User: What chemical problem does this site pose for a nanobody? The target is a helix-turn-helix protein from Fibrobacteraceae.

Target sequence: MKTLDSFGSYISEKRRERGLSLRRFAELIGKAPSYVCDIEKGKKNPVEKDFLEKIANVLNLLENEKNKLFDLSANARRDVAPTDLTEYIKATPLAAIALRSAKSSKITDEQWRKIIDIIQKVK

Starting nanobody: DVQLQESGGGLVQAGGSLRLSCAASGSISSDYDYGWWRQAPGKEREFVARIELGGDAFLADSVKGRFTISIDSAENTLALQMNRLKPEDTAVYYCFAVNPNNYWGQGTQVTVSS

In silico complex, binder last:
């Protein structure tokens, strides 16, 4: 059963439901098959409106399905580390030390929740 | 700009057959995928079948084994052969063409009485 809807998995699902091979889908949207493969695997996350509309047209998406496609595209960054976190870690040496310590100590989810509580109380 | 016109709809008893046709303006082209969708009263449109010129046909699970889709490029027509019709097949049937813009016919009514 599906446990997570992502932009790539949603496209793959809708393409298969309409009987489109990856090759033919790529042809219709004007991209190489490798590009479509990268999208379906989550390695590429297009957000451009004109391209998303082309995908929706080729797949004959219903209005609610088109809305979901746009929503998933906008949220695709949730599947990768946000740039602000990576910049925070670079700027904050103690944060990097804390994360490495947490990794080496194999701290549990319960321990993480306690850490989160401490951080939130600073305010 | 592709214009599509359906024909062949009508009233049929359950278990019967109908053949829908879709005439395309201009030439049938390998650049497009063609197919059929349907819309029953009070429901959202539903995918029925898709075909590319010279390629494989694909039919939705609900109609597999009962419906067949074909293209006659010499006559610029797309056809949907519907056999063993059921009351739940009652709908307006629309043909479409896509690359990447969508083109739709006006629809033809199919009514299957029990």
């Amino acid at each position: 059963m599906k446990t997570l809807d992502s932009f790539g998995s949603y496209i793959s699902e809708k393409r298969r439901e309409r009987g489109l091979s990856l090759r033919r889908f790529a042809e219709l949207i004007g991209k190489a098959p490798s590009y479509v493969c990268d999208i379906e695997k989550g390695k590429k996350n297009p957000v451009e409106k004109d391209f998303l509309e082309k995908i929706a047209n080729v797949l004959n998406l219903l209005e609610n399905e088109k809305n979901k496609l746009f929503d998933l595209s906008a949220n695709a960054r949730r599947d990768v580390a946000p740039t602000d976190l990576t910049e925070y870690i670079k700027a904050t040496p103690l944060a990097a030390i804390a994360l490495r310590s947490a990794k080496s100590s194999k701290i549990t989810d319960e321990q993480w929740r306690k850490i989160i509580d401490i951080i939130q109380k600073v305010k | 700009d592709v214009q599509l016109q359906e024909s062949g709809g009508g009233l049929v008893q359950a278990g019967g057959s109908l053949r829908l046709s879709c005439a395309a303006s201009g030439s049938i082209s390998s650049d497009y995928d063609y197919g059929w969708w349907r819309q029953a009263p009070g429901k959202e449109r539903e995918f029925v079948a898709r075909i590319e010129l010279g390629g494989d046909a694909f039919l939705a699970d609900s109609v597999k084994g009962r419906f067949t889709i074909s293209i006659d490029s010499a006559e610029n027509t797309l056809a949907l052969q519907m056999n063993r019709l059921k009351p739940e097949d009652t709908a307006v049937y629309y043909c479409f063409a896509v690359n990447p813009n969508n083109y739709w016919g006006q629809g033809t009514q199919v009514t299957v009485s029990s």

Model: The site spreads over helices and loops, mixing positive charges (R18, R24, K54), hydrophobic side chains (L20, L28, V58, L62) and amides (N57, N60). A binder has to cover the greasy parts while giving nearby polar groups partners to replace water. All structures and outcomes here are model predictions, untested by experiment. Residues are numbered sequentially along each chain, without an antibody numbering scheme.

User: What does the binder change D33->S in CDR1 do?

Model: Predicted binding is stronger, and this variant becomes the incumbent. D33 packs against target R24 in a salt bridge, whereas serine only grazes L20, R24 and L28. Hydrogen bonds shift elsewhere: the binder's D31 backbone gains target R24 and its R45 gains N60 and the L61 backbone, while its R50 loses the V58 backbone and its N102 loses N60. This rearrangement may outweigh the lost salt bridge.

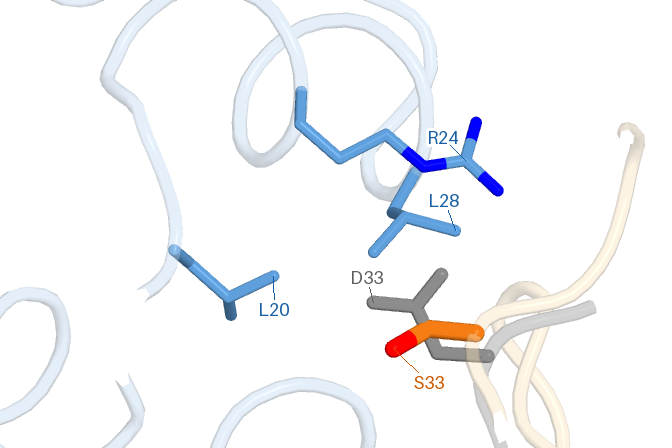
D33->S is shown near L20, R24 and L28, with the old side chain gray, the new one orange and target residues blue. Dashes in these pictures mark polar contacts in a single prediction; only those that persist from model to model count as bonds in the text.

User: What about E52->K in CDR2?

Model: It is expected to hurt badly. E52 lies against target R24 and forms a salt bridge with it. With lysine, the model finds no reliable pose, plausibly because attraction turns into repulsion.

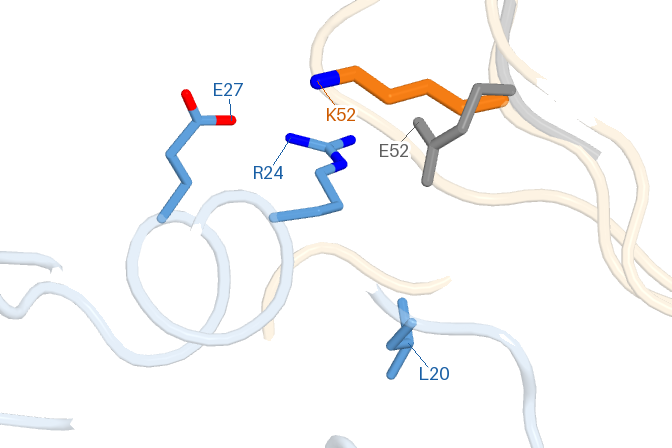
E52->K is overlaid on the earlier pose near target L20, R24 and E27.

User: And S33->A?

Model: This is predicted to diminish binding sharply. Serine brushes target L20, R24 and L28, but alanine brushes only R24. Binder R45 loses its hydrogen bonds and R50 stops packing on target R18, although N102 regains its bond to N60. The hydroxyl may help organize the loop, but such light contacts do not explain the size of the effect.

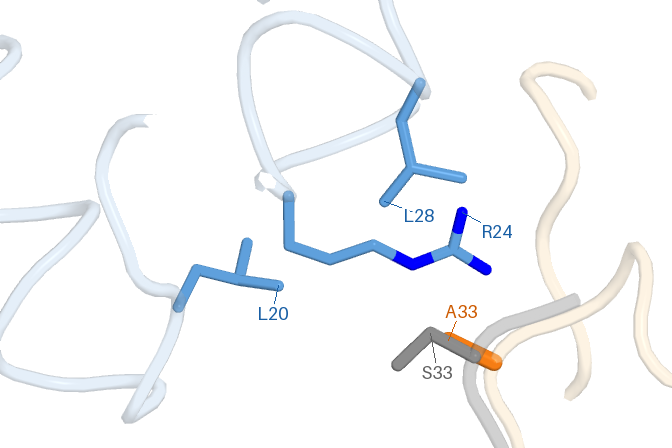
S33->A is shown with target L20, R24 and L28.

User: How does R50->V in CDR2 fare?

Model: Predicted binding is far weaker. In the incumbent, R50 rests on target R18 and L20 and hydrogen-bonds to the G19 backbone, despite the like charge of R24 nearby. The valine variant has no dependable placement, suggesting that arginine's reach and hydrogen bonding are worth the repulsion.

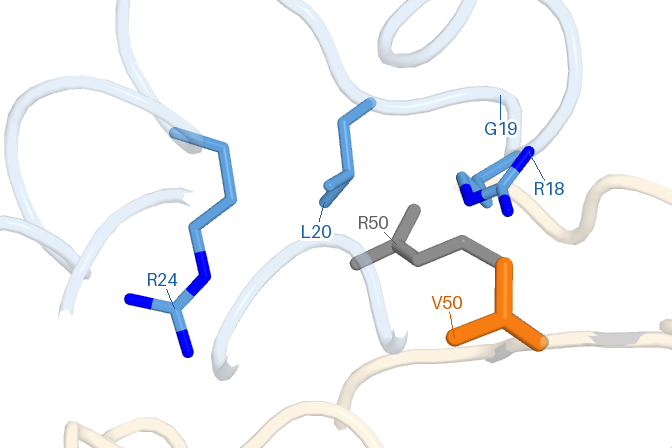
R50->V is overlaid on the earlier pose near target R18, G19, L20 and R24.

User: What happens with E52->R?

Model: It is predicted to destabilize the complex severely. As with lysine, a positive group replaces the salt-bridge partner of target R24, and no convincing pose emerges. Together these variants point to a need for negative charge here.

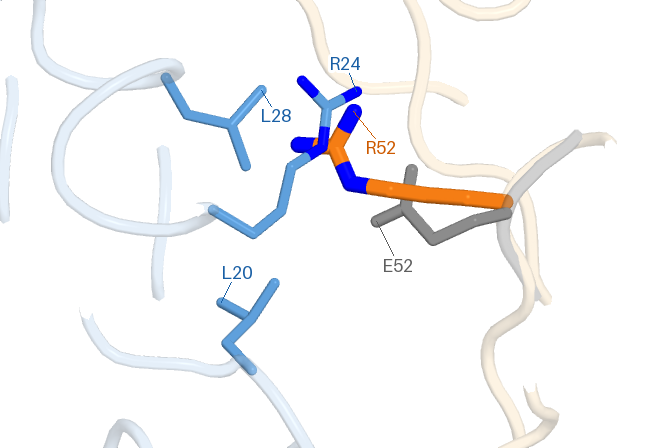
E52->R is overlaid on the earlier pose near target L20, R24 and L28.

User: What does P100->G do in CDR3?

Model: It is expected to enhance affinity, so the incumbent now carries S33 and G100. Proline packs against target K54, while glycine uses its backbone to hydrogen-bond with N57 and the L28 backbone. Removing the ring frees a backbone NH and adds flexibility, which probably lets the loop settle closer. The bonds gained earlier by binder D31 and R45 disappear.

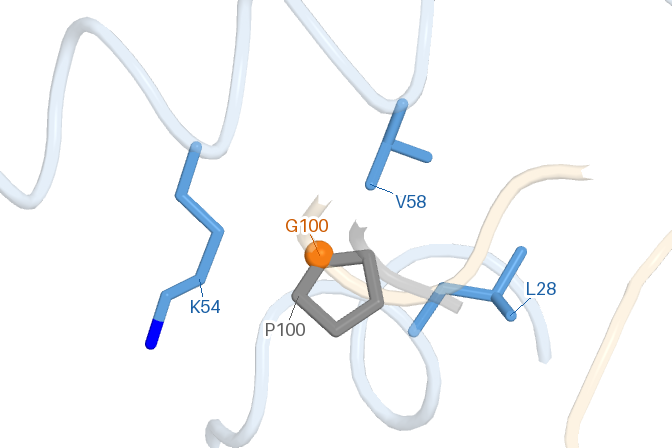
P100->G is shown with target L28, K54 and V58.

User: How about Y32->M in CDR1?

Model: A large drop in affinity is predicted. Either residue bonds to target R24 through its backbone. Nearby, however, binder D31 replaces S30 as an R24 partner, and G100 loses its bond to target N57. The ring may support the loops in a way flexible methionine cannot.

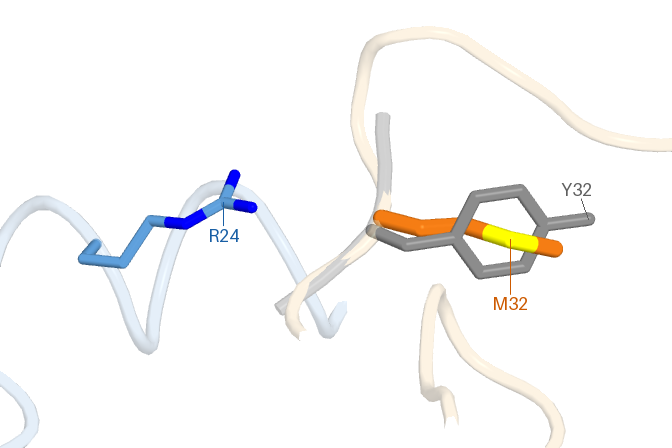
Y32->M is shown with target R24.

User: And S30->D, in the same loop?

Model: Predicted binding is about the same, and the incumbent stays. Serine and aspartate alike bond to target R24 through the backbone. The added negative charge makes no salt bridge, which may be why it brings no gain.

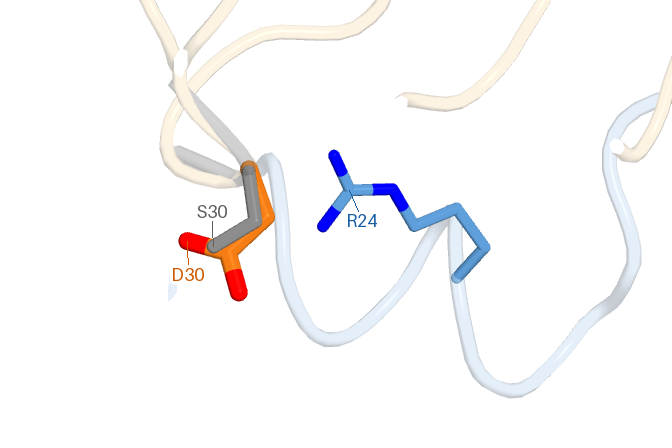
S30->D is shown with target R24.

User: What about its neighbor, S29->T?

Model: No real difference in binding is expected, so S29 remains. Neither residue keeps a lasting contact with the target, which presumably leaves the extra methyl group with little to do.

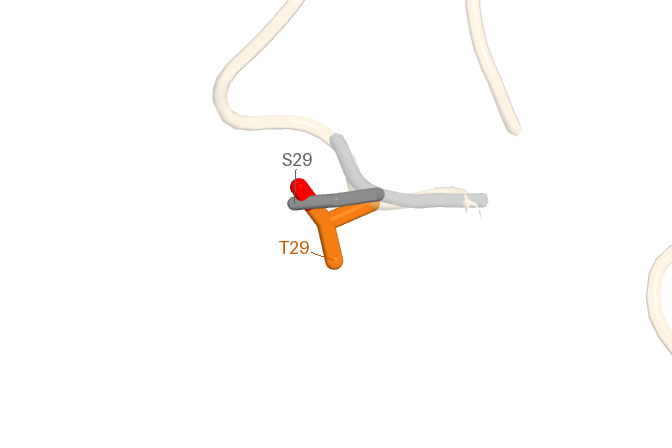
S29->T is shown with no target residue close enough to draw.

User: How does G100->R compare with the incumbent?

Model: Predicted binding is weaker. Arginine keeps the backbone bonds to target L28 and N57 and adds packing on I29 and K54, while binder R45 meets L62. But it puts a positive charge beside K54, and this, perhaps with the loss of glycine's flexibility, seems to outweigh the extra contact.

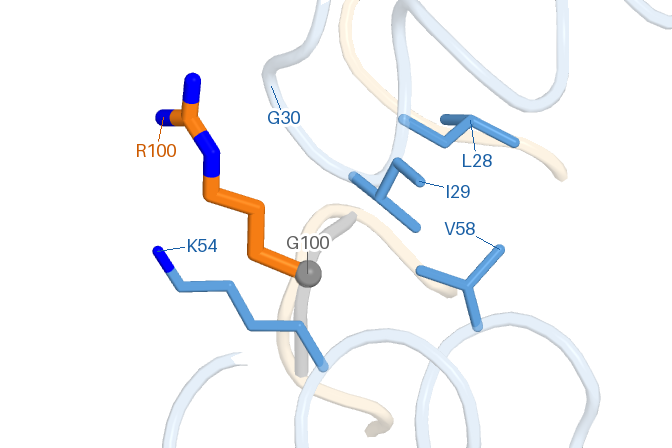
G100->R is shown with target L28, I29, G30, K54 and V58.

User: What does Y32->D do?

Model: It is expected to reduce affinity greatly. Tyrosine's backbone bonds to target R24, but with aspartate the model cannot place the binder with confidence. A nearby arginine does not guarantee that an acid will suit, and losing the ring may again unsettle the loop.

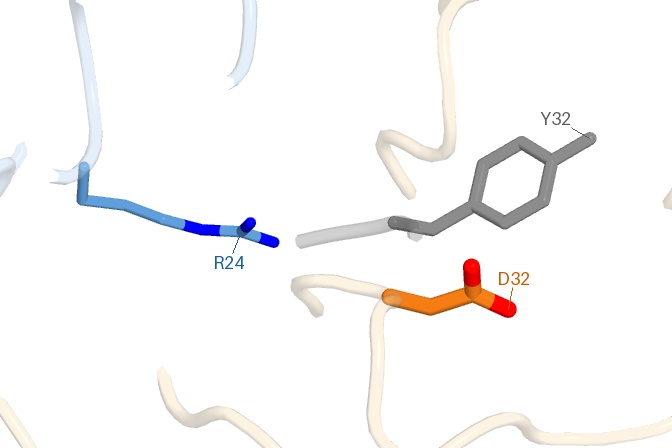
Y32->D is shown with target R24.

User: And F58->N in CDR2?

Model: Binding is predicted to be much weaker. Binder F58 lies against target R18 and G19, and the asparagine variant yields no trustworthy pose. A small polar amide probably cannot replace a broad ring covering an arginine and the exposed backbone of a glycine.

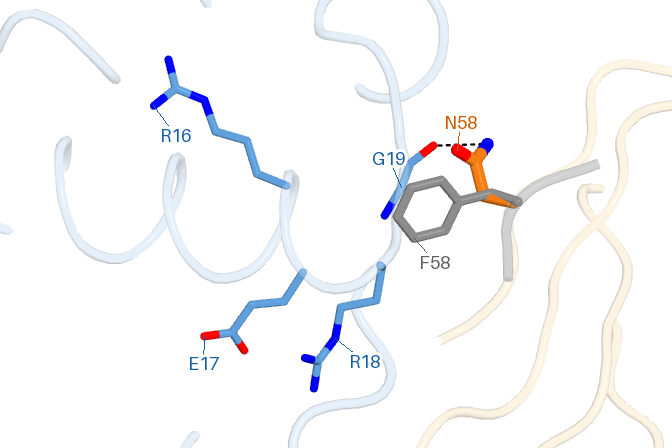
F58->N is shown with target R16, E17, R18 and G19.

User: What is the effect of G100->Y?

Model: It is predicted to destabilize the complex markedly. Tyrosine packs on target K54 but gives up glycine's backbone bonds to L28 and N57, and binder V98 comes away from target V58. The bulky ring likely holds CDR3 off the surface.

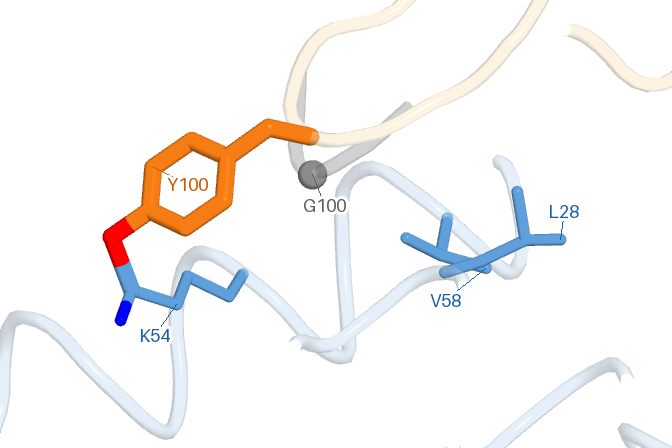
G100->Y is shown with target L28, K54 and V58.

User: How about N102->L in CDR3?

Model: This is expected to hurt a great deal. Binder N102 packs against target N57 and hydrogen-bonds to its backbone. Leucine is similar in size but has no polar group for that bond, a likely reason the variant lacks a well-defined pose.

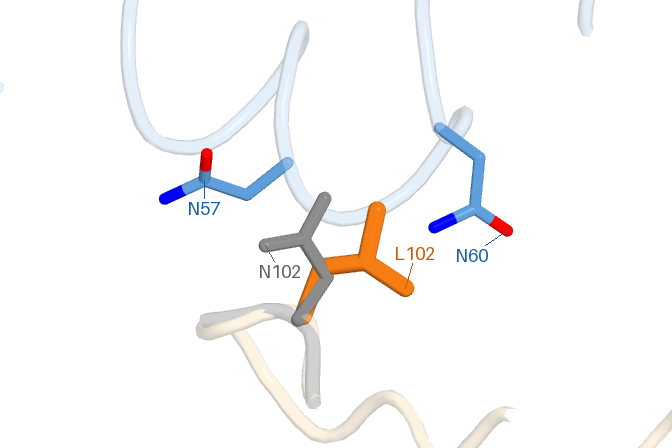
N102->L is overlaid on the earlier pose near target N57 and N60.

User: And N99->H, in the same loop?

Model: The change is predicted to diminish binding. Asparagine lightly touches target L28 and V58, while histidine skims E27 and L28. Neighboring G100 loses its bond to target N57, so the larger side chain may nudge the loop out of position.

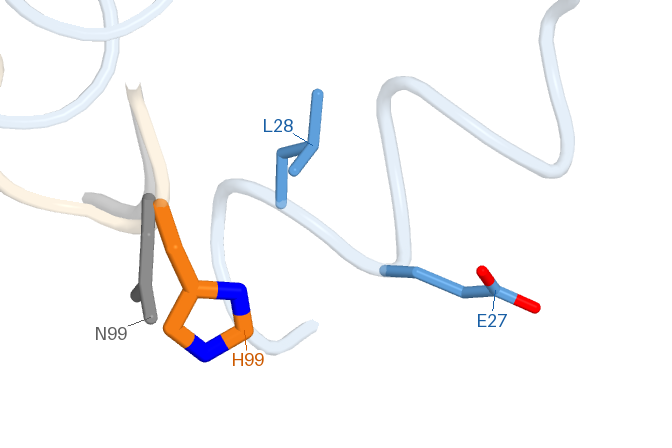
N99->H is shown with target E27 and L28.

User: What happens with F58->H?

Model: Predicted binding is far weaker. Histidine still packs on target R18 and G19 and adds a hydrogen bond to the E17 backbone, but binder N102 loses its bond to the N57 backbone. Taken with asparagine, this suggests that the patch prefers a nonpolar ring to an extra polar contact.

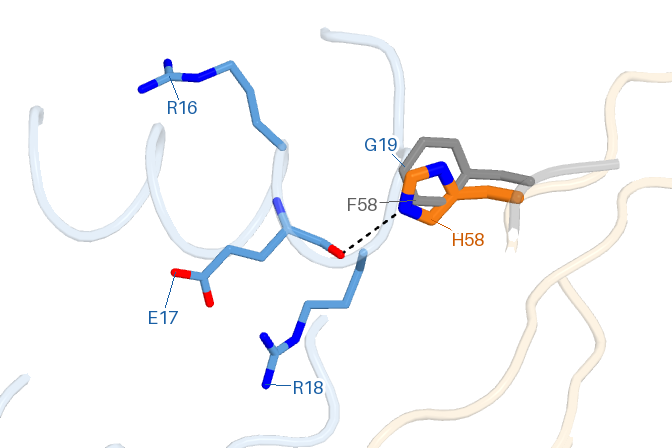
F58->H is shown with target R16, E17, R18 and G19.

User: What about Y32->F?

Model: Predicted binding is essentially unchanged, and the incumbent keeps Y32. Phenylalanine preserves the backbone bond to target R24. Set beside methionine and aspartate, it suggests that the ring matters and the hydroxyl is dispensable.

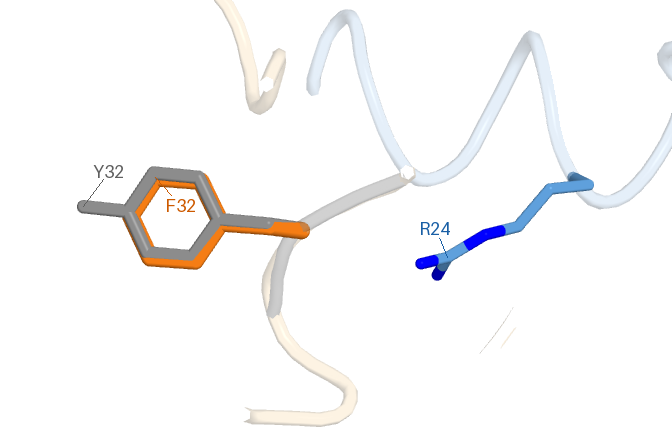
Y32->F is shown with target R24.

User: Which design comes out best overall?

Model: It is the incumbent carrying D33->S and P100->G. Its predicted binding is much stronger than that of the starting nanobody, although confidence in the modelled interface is only moderate.

Final sequence: DVQLQESGGGLVQAGGSLRLSCAASGSISSDYSYGWWRQAPGKEREFVARIELGGDAFLADSVKGRFTISIDSAENTLALQMNRLKPEDTAVYYCFAVNGNNYWGQGTQVTVSS

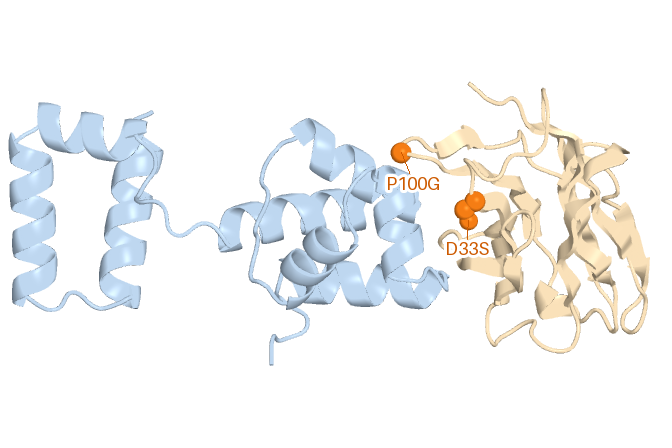
The whole final complex is shown with the target pale blue, the binder pale orange and the side chains that differ from the start as orange spheres.

User: What does this target want from a binder?

Model: Around target R24, the predictions favor an acidic residue at binder position 52, backbone hydrogen bonds from positions 30 and 32, an aromatic ring at 32, and serine over aspartate or alanine at 33. Along target R18, G19 and L20, they favor a long hydrogen-bonding arginine at 50 and a nonpolar ring at 58.

In CDR3, they favor glycine at 100, whose backbone reaches target L28 and N57, flanked by asparagines at 99 and 102. Binder V98 covers target V58, and framework residues W37, E44, F47 and W104 supply packing across R18, N60 and L62, though no variant tests these. Positions 29 and 30 tolerate the changes tried.

The predictions argue against positive charge at 52, a short hydrophobic residue at 50, losing the ring at 32, polar replacements at 58, proline or bulk at 100, a larger ring at 99, and a nonpolar side chain at 102.